# Side-chain replacements in a nanobody against the RecR Toprim domain

The target was the Toprim domain of recombination protein RecR from Bifidobacterium adolescentis.

Target sequence: SVICVVEEPKDVMSIERTREYRGMYHVLGGVINPMANVQPSDLNIAKLIERLKDSEVKEVILALNPNVEGEATTSFLSQLLSQTDIKVTRLASGLP

Starting nanobody, numbered sequentially along the chain: EVQLQASGGGLVQAGGSLRLSCAASRSIEDIFGAGWYRQAPGKQRELVASIILEVYINYPDSVKGRFAISRDNAENTVYLQMNSLKPEDTAVYYCNTLADFAGDFWGQGTQVTVSS

Structure prediction before any mutation:
Amino acid sequence: SVICVVEEPKDVMSIERTREYRGMYHVLGGVINPMANVQPSDLNIAKLIERLKDSEVKEVILALNPNVEGEATTSFLSQLLSQTDIKVTRLASGLP
Amino acid sequence: EVQLQASGGGLVQAGGSLRLSCAASRSIEDIFGAGWYRQAPGKQRELVASIILEVYINYPDSVKGRFAISRDNAENTVYLQMNSLKPEDTAVYYCNTLADFAGDFWGQGTQVTVSS
Repeated sequence: SVICVVEEPKDVMSIERTREYRGMYHVLGGVINPMANVQPSDLNIAKLIERLKDSEVKEVILALNPNVEGEATTSFLSQLLSQTDIKVTRLASGLP
Repeated sequence: EVQLQASGGGLVQAGGSLRLSCAASRSIEDIFGAGWYRQAPGKQRELVASIILEVYINYPDSVKGRFAISRDNAENTVYLQMNSLKPEDTAVYYCNTLADFAGDFWGQGTQVTVSS
């Protein structure tokens, strides 16, 4: 199965409108932001790891916004998940 | 700045055991993940053990059942117990951690040599 990681609940609706994804979602509750003192430990990352341990998830799709904070969060999660055997992909923006 | 010190390497006969240690220079309370890697001459570095939030532990098939990773938060240390060592385990072993804001950190390597 597949989990799509998003920043906030509203992002779920945005992805649902594309009708291109039918898997599960995980809502982080924010993004890494040193200026606002938001650390990885402030996000729902521990809950994500528990879901991955307790399920047959084979792929995680990172669907974070392509800005400085979203890229930092994507990089952190990519490095963390590289220590698992789970496939990590990024949700492409829809352009050629 | 967090610094990592890997130690415990050395020369051992095949079938023997070694315990590697990776100590952090300061508290690692917010460590999300830690891992041991190895690199033999002419080969790419490969993961040999990882532990994420003390709950998700992963080993490649080449070492599964022989190697065990653990961490001791009170001593800021990550361990790798290596049993039933083989000559093909000969490599420089490195540790890393992934923590809040500090990014990922790599220790200096420790040489493990397994003789037949």

All structures and binding outcomes here were predicted by computation, and none was measured in an assay.

## Trial 1: p.Phe32Gln, p.Ser50Ile, p.Ile52Leu and p.Leu98Arg

With these four replacements, predicted affinity fell steeply from that of the starting design, and no reliable pose emerged. Binder Phe32 in CDR1 had rested against target Pro40, Ser41, Ile45 and Phe76, and Leu98 in CDR3 against target Phe76, Gln79 and Leu80. In CDR2, Ser50 had hydrogen-bonded to the backbone of target Gln83, while Ile52 met target Ile49 and Leu80. Putting polar groups on this largely hydrophobic surface was plausibly costly, though no single replacement could be blamed.

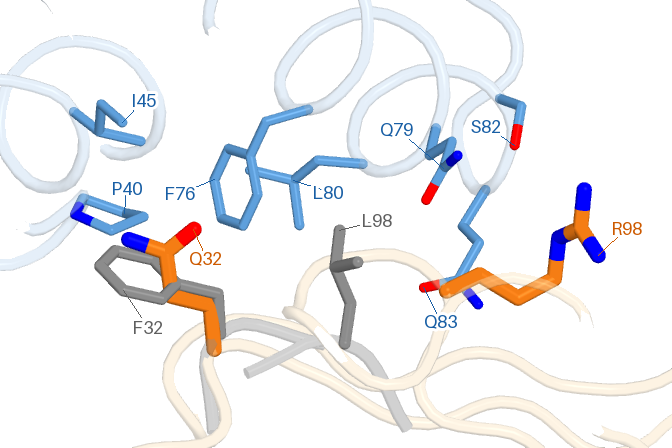
Replacements p.Phe32Gln and p.Leu98Arg, overlaid on the earlier pose near target Pro40, Phe76 and Leu80, with old side chains gray, new ones orange and target residues blue. Throughout, dashed lines are the polar contacts of just the one model drawn; the text counts only contacts that most of the models share.

## Trial 2: p.Gly33Tyr, p.Leu98Ser, p.Ala99Phe and p.Asp104Leu

This variant was predicted to bind far more weakly, and its placement was uncertain. Binder Gly33 had only grazed target Leu80 and Gln83, as had Ala99 target Phe76 and Asp104 target Gln79. Two new aromatic rings may have crowded the interface, while serine was probably too small and polar to stand in for Leu98.

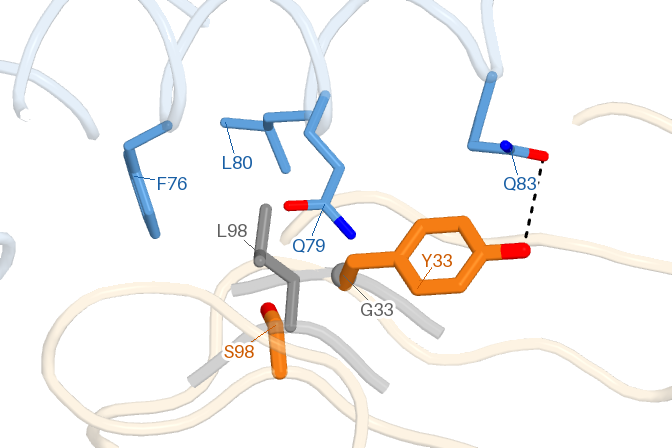
Replacements p.Leu98Ser and p.Gly33Tyr beside target Phe76, Gln79, Leu80 and Gln83.

## Trial 3: p.Gly33Thr

Predicted binding was essentially unchanged by p.Gly33Thr. Threonine turned the glancing contact with target Leu80 into real packing, so a small side chain apparently fitted here without adding much. The starting design remained the current lead.

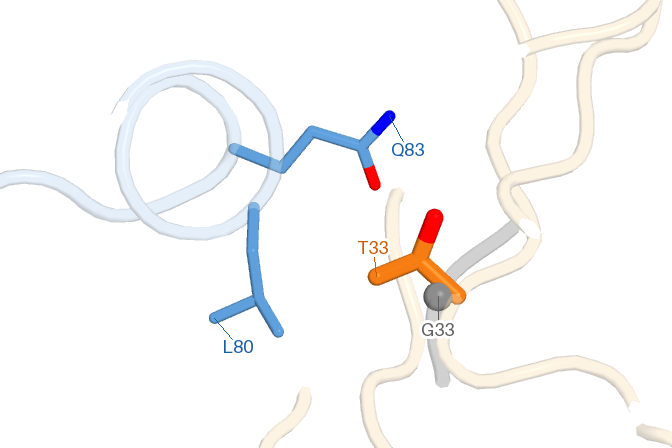
Replacement p.Gly33Thr next to target Leu80 and Gln83.

## Trial 4: p.Val55Arg, p.Asn58Ala, p.Phe101Met and p.Asp104His

Together these replacements greatly reduced predicted binding and left no dependable pose. Binder Phe101 in CDR3 had lain across target Ile32, Pro34 and Asn37 to Gln39, whereas the other three positions made only faint contacts. Losing the ring, or bringing arginine near target Lys53, might have mattered, but the effects could not be separated.

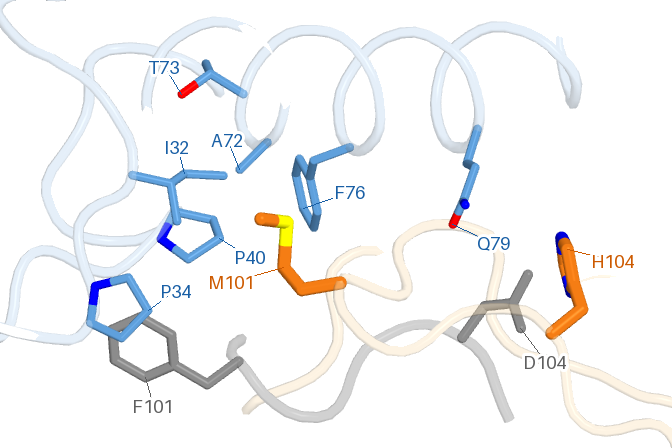
Replacements p.Phe101Met and p.Asp104His, overlaid on the earlier pose near target Ile32, Pro34, Phe76 and Gln79.

## Trial 5: p.Val55Ile

Predicted affinity rose with p.Val55Ile. Valine in CDR2 had scarcely reached the target helix carrying Ile49, Glu50 and Lys53, but isoleucine packed against all three. Its extra carbon probably closed a gap, meeting Ile49 and the nonpolar stems of the two charged side chains. This variant became the current lead.

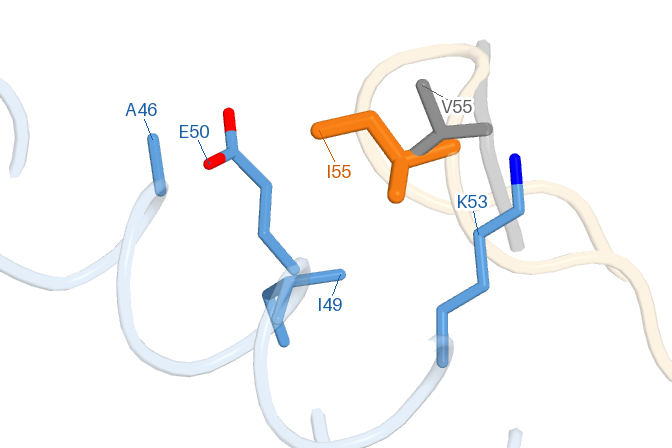
Replacement p.Val55Ile against target Ile49, Glu50 and Lys53.

## Trial 6: p.Gly33Thr, p.Ala34Val, p.Asn58Thr and p.Asp100Ser

This combination was predicted to bind more weakly than the current lead. Binder Thr33 again packed against target Leu80, and Val34 only brushed Gln83, as alanine had. Thr58 loosened the contact with target Thr84, and Ser100 in CDR3 lost the hydrogen bond that aspartate had made to target Ser41. Binder Tyr56 also lost its bond to target Asp85. The missing polar contacts were a likely cause.

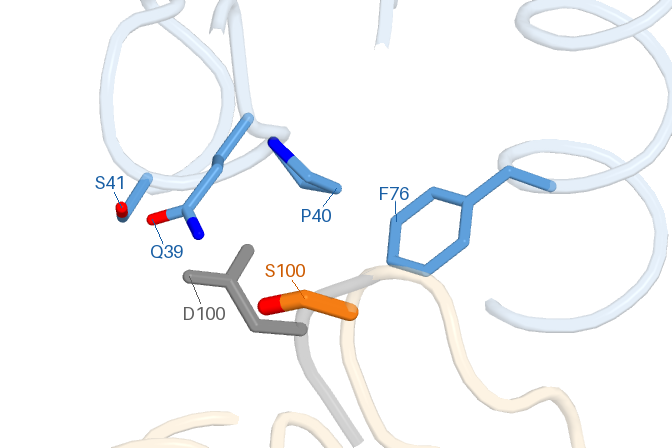
Replacement p.Asp100Ser near target Gln39, Pro40 and Ser41.

## Trial 7: p.Phe32Leu, p.Tyr56Pro, p.Leu98Ile and p.Asp100Glu

Predicted affinity dropped sharply with this set, and the complex could not be modelled with confidence. Three replacements kept the chemical class but changed the shape, at binder positions that had fitted around target Pro40, Ser41 and Phe76. Proline removed the Tyr56 contacts with target Leu52, Lys53, Thr84 and Asp85 and may have distorted CDR2. Any of the four could have contributed.

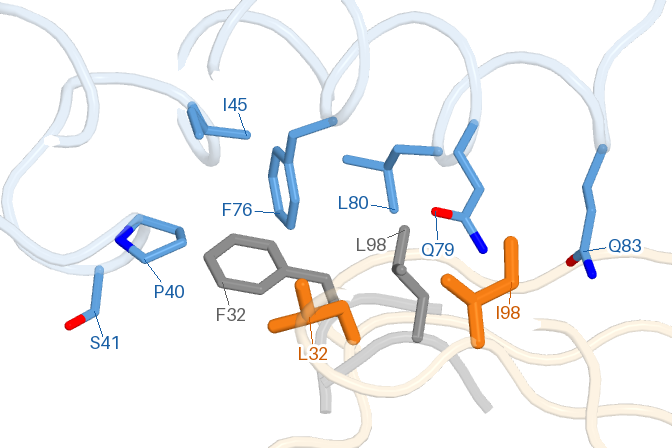
Replacements p.Phe32Leu and p.Leu98Ile near target Pro40, Ile45, Phe76 and Leu80.

## Trial 8: p.Gly33Thr

Added to the current lead carrying Ile55, p.Gly33Thr left predicted affinity about level. Threonine packed against target Leu80 and hydrogen-bonded to Gln83, and binder Asn58 gained a bond to the Gln83 backbone. New hydrogen bonds may only repay the cost of displacing water, which could explain the lack of benefit. Gly33 stayed.

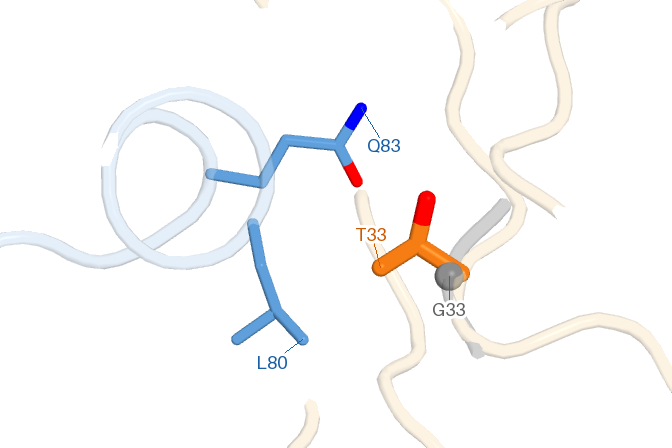
Replacement p.Gly33Thr alongside target Leu80 and Gln83.

## Trial 9: p.Ala34Thr, p.Gly35Glu, p.Leu53Phe and p.Asn58Arg

For this variant, predicted binding was much reduced, with no trustworthy pose. Binder Ala34 and Gly35 had sat at the fringe of target Gln83, Leu53 against target Ala46 and Ile49, and Asn58 against target Thr84. Every replacement added bulk and two added charge, so crowding was possible, though the cause stayed unresolved.

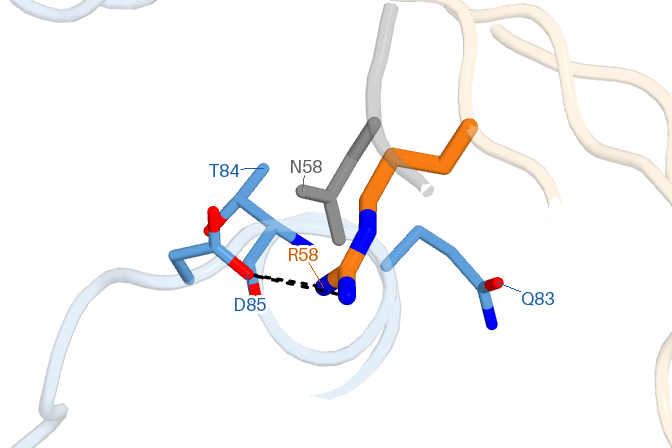
Replacement p.Asn58Arg near target Gln83, Thr84 and Asp85.

## Trial 10: p.Phe32Tyr, p.Ala34Leu, p.Tyr56Leu and p.Asn58Phe

These four replacements made no clear difference to predicted binding and were not kept. Binder Tyr32 held target Pro40 and Phe76 but lost Ser41 and Ile45, and Leu34 still only skimmed Gln83. Leu56 gave up the hydrogen bond to target Asp85 and settled against Ile49 and Lys53, while Phe58 covered target Thr84 and Asp85. Gains and losses may have cancelled.

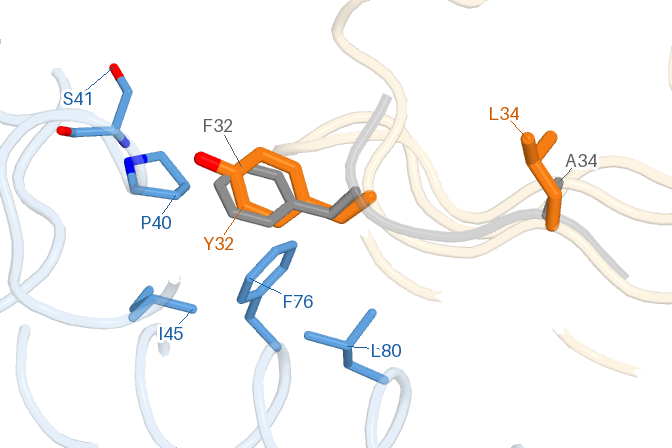
Replacements p.Phe32Tyr and p.Ala34Leu near target Pro40, Phe76 and Leu80.

## Trial 11: p.Tyr56Asp

On its own, p.Tyr56Asp caused a large fall in predicted affinity, and no credible pose remained. Tyrosine had packed against target Leu52, Lys53 and Thr84 and bonded to Asp85. Since leucine had been tolerated in the previous trial, losing that bond was unlikely to be the whole explanation. More probably, aspartate removed nonpolar packing and put a negative charge near target Asp85.

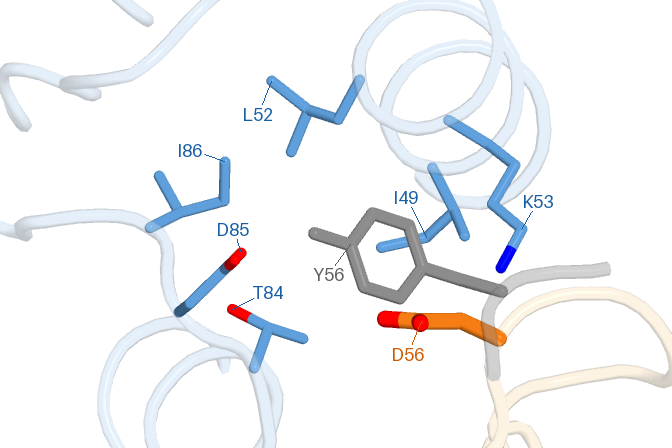
Replacement p.Tyr56Asp among target Ile49, Leu52, Lys53 and Asp85.

## Trial 12: p.Tyr56Leu, p.Asn58Phe, p.Phe101Thr and p.Gly103Glu

With these replacements the nanobody was predicted to bind more tightly, and all four entered the current lead. Binder Leu56 again met target Ile49 and Lys53, and Phe58 lay over target Thr84 and Asp85. In CDR3, Thr101 surrendered the ring's packing on target Ile32, Pro34 and Pro40, barely reaching Gln39, and Glu103, like glycine, made no lasting contact.

Elsewhere, binder Ala102 gained packing against target Phe76 and Asp104 a hydrogen bond to Gln79, while Phe32 lost target Ser41. CDR3 may have settled differently, but no single replacement could be credited, especially as the CDR2 pair had also appeared in the neutral Trial 10.

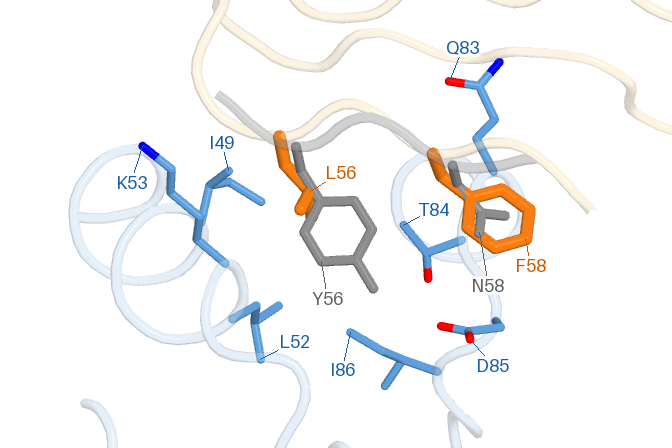
Replacements p.Tyr56Leu and p.Asn58Phe beside target Ile49, Lys53, Thr84 and Asp85.

## Trial 13: p.Phe32Tyr

Predicted affinity held steady with p.Phe32Tyr. The ring kept its contacts with target Pro40, Ile45, Phe76 and Leu80, and the hydroxyl bonded to the backbone of target Ala46. Ring packing seemed to be what counted, and Phe32 was retained.

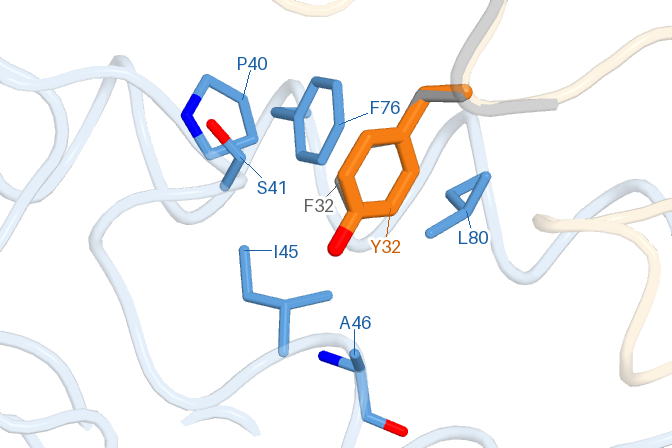
Replacement p.Phe32Tyr among target Pro40, Ile45, Ala46, Phe76 and Leu80.

## Trial 14: p.Asp104Leu

Predicted binding was improved by p.Asp104Leu, which joined the current lead. Leucine lost the hydrogen bond to target Gln79 but still packed against it, and binder Phe32 regained target Ser41. A nonpolar side chain may have been cheaper to shield from water than a carboxylate. The same replacement had been part of Trial 2, showing how a group can mask a useful member, although the background also differed.

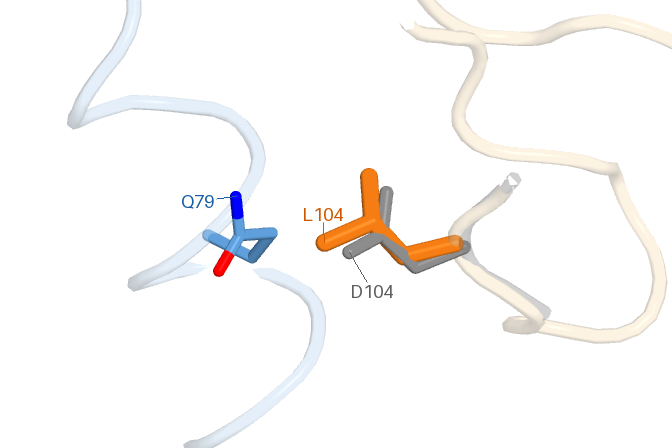
Replacement p.Asp104Leu next to target Gln79.

## Trial 15: p.Phe32Tyr

Alongside Leu104, p.Phe32Tyr was predicted to bind about as tightly as the current lead. Tyrosine reproduced the packing against target Pro40, Ser41, Ile45, Phe76 and Leu80, this time without a hydrogen bond. The two rings appeared interchangeable, and phenylalanine stayed.

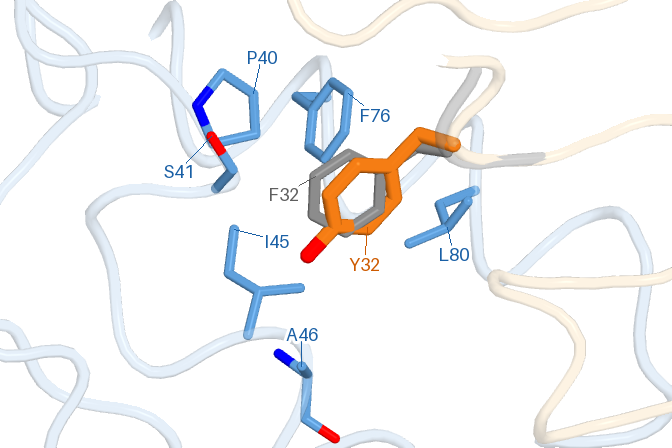
Replacement p.Phe32Tyr beside target Pro40, Ser41, Ile45, Phe76 and Leu80.

## Trial 16: p.Ser50Phe

Predicted affinity fell with p.Ser50Phe. The ring packed against target Leu80 and Gln83, but serine's bond to the Gln83 backbone disappeared, as did the bond from binder Asn96 to Gln83. Extra nonpolar contact apparently could not make up for disturbing this polar network.

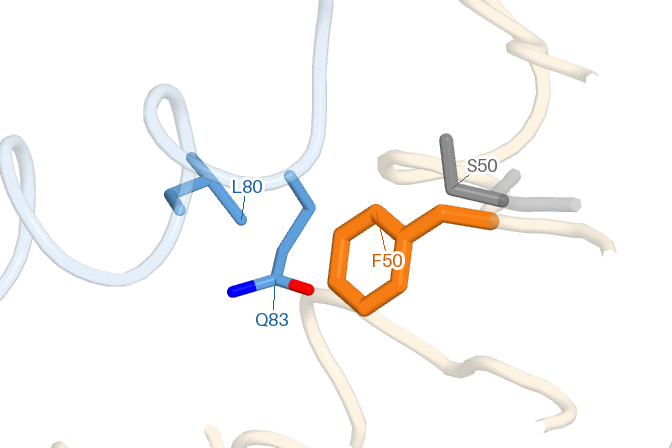
Replacement p.Ser50Phe against target Leu80 and Gln83.

## Trial 17: p.Ala102Ser

After p.Ala102Ser, predicted binding was much as before. Alanine had packed against target Phe76, whereas serine only grazed it and target Ile32 and Pro40. That contact probably contributed little, and the current lead stood.

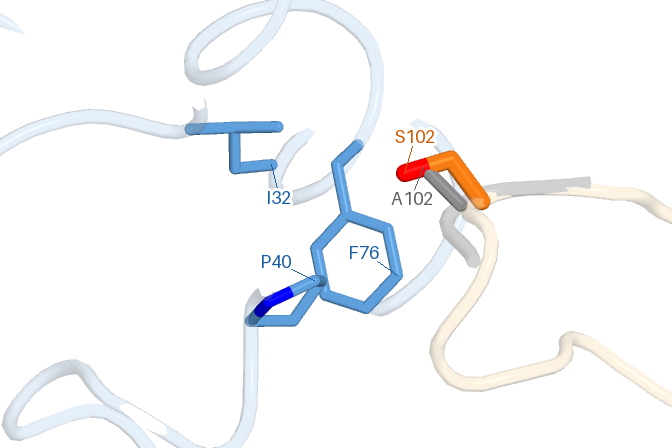
Replacement p.Ala102Ser near target Ile32, Pro40 and Phe76.

## Trial 18: p.Ala102Thr

Predicted affinity neither rose nor fell appreciably with p.Ala102Thr. Threonine packed against target Ile32 and Pro40 as well as Phe76, so the contacts did not explain the flat result. Ala102 was kept.

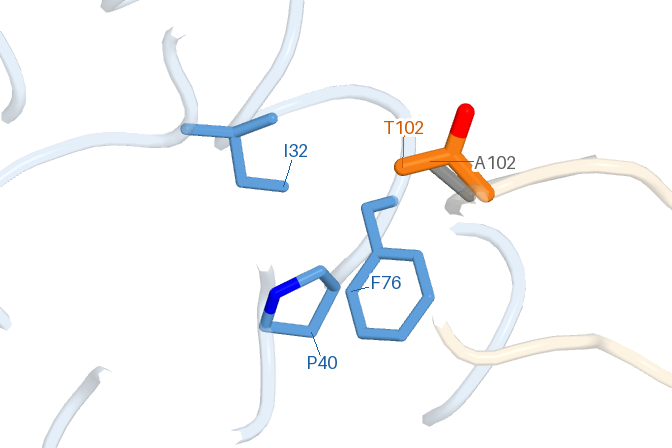
Replacement p.Ala102Thr beside target Ile32, Pro40 and Phe76.

## Trial 19: p.Asp100Thr

The p.Asp100Thr variant was predicted to bind more weakly and was set aside. Aspartate had hydrogen-bonded to both the backbone and side chain of target Ser41, while threonine merely brushed Gln39 and Pro40. A carboxylate suits the exposed backbone NH groups near the start of a helix, and serine's loss of the Ser41 bond in Trial 6 fitted that reading.

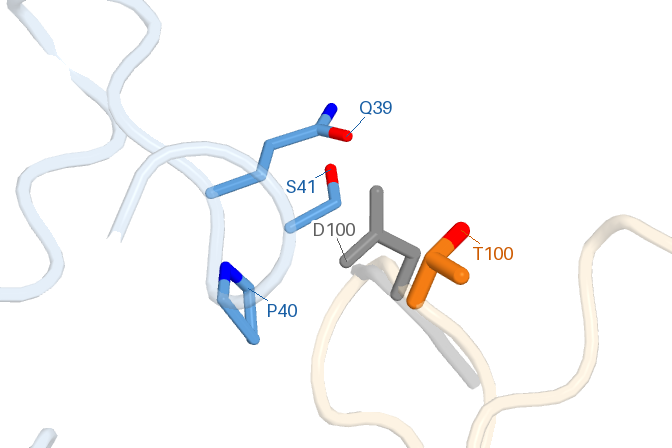
Replacement p.Asp100Thr near target Gln39, Pro40 and Ser41.

## The final design

The best design overall came from Trial 14 and carried p.Val55Ile, p.Tyr56Leu, p.Asn58Phe, p.Phe101Thr, p.Gly103Glu and p.Asp104Leu. It was predicted to bind far more tightly than the starting nanobody, with a confidently modelled interface.

Final sequence: EVQLQASGGGLVQAGGSLRLSCAASRSIEDIFGAGWYRQAPGKQRELVASIILEILIFYPDSVKGRFAISRDNAENTVYLQMNSLKPEDTAVYYCNTLADTAELFWGQGTQVTVSS

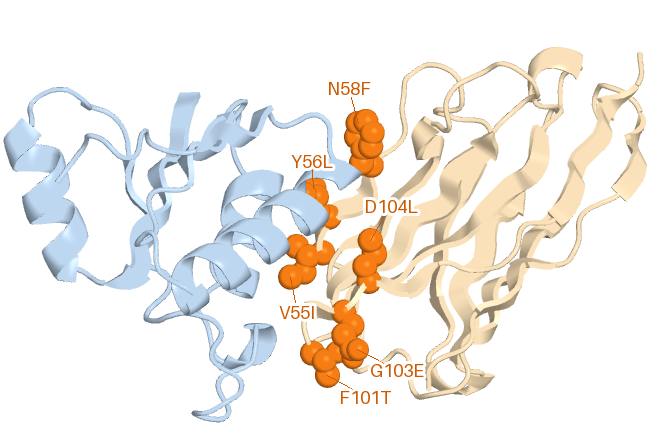
The whole final complex, with the target pale blue, the binder pale orange and side chains that differ from the start as orange spheres.

## What this target wants from a binder

The predictions favored nonpolar cover for the target's helical surface: an aromatic ring at binder position 32 against Pro40, Ile45, Phe76 and Leu80, supported by binder Ile52, Leu53 and Leu98, which were never changed singly. Binder Ile55 against target Ile49, Glu50 and Lys53, and Leu104 against target Gln79, each raised predicted affinity alone. Binder Leu56 and Phe58 suited the edge from target Ile49 and Lys53 to Thr84 and Asp85, though they helped only as part of a group.

The predictions also favored two polar anchors: binder Asp100 on target Ser41, and a small Ser50 working with Asn96 and framework Tyr37 around target Gln83. They argued against aspartate at binder position 56, a bulky ring at 50 and a short hydroxyl side chain at 100. Threonine at 33 or 102 added contacts without any predicted gain.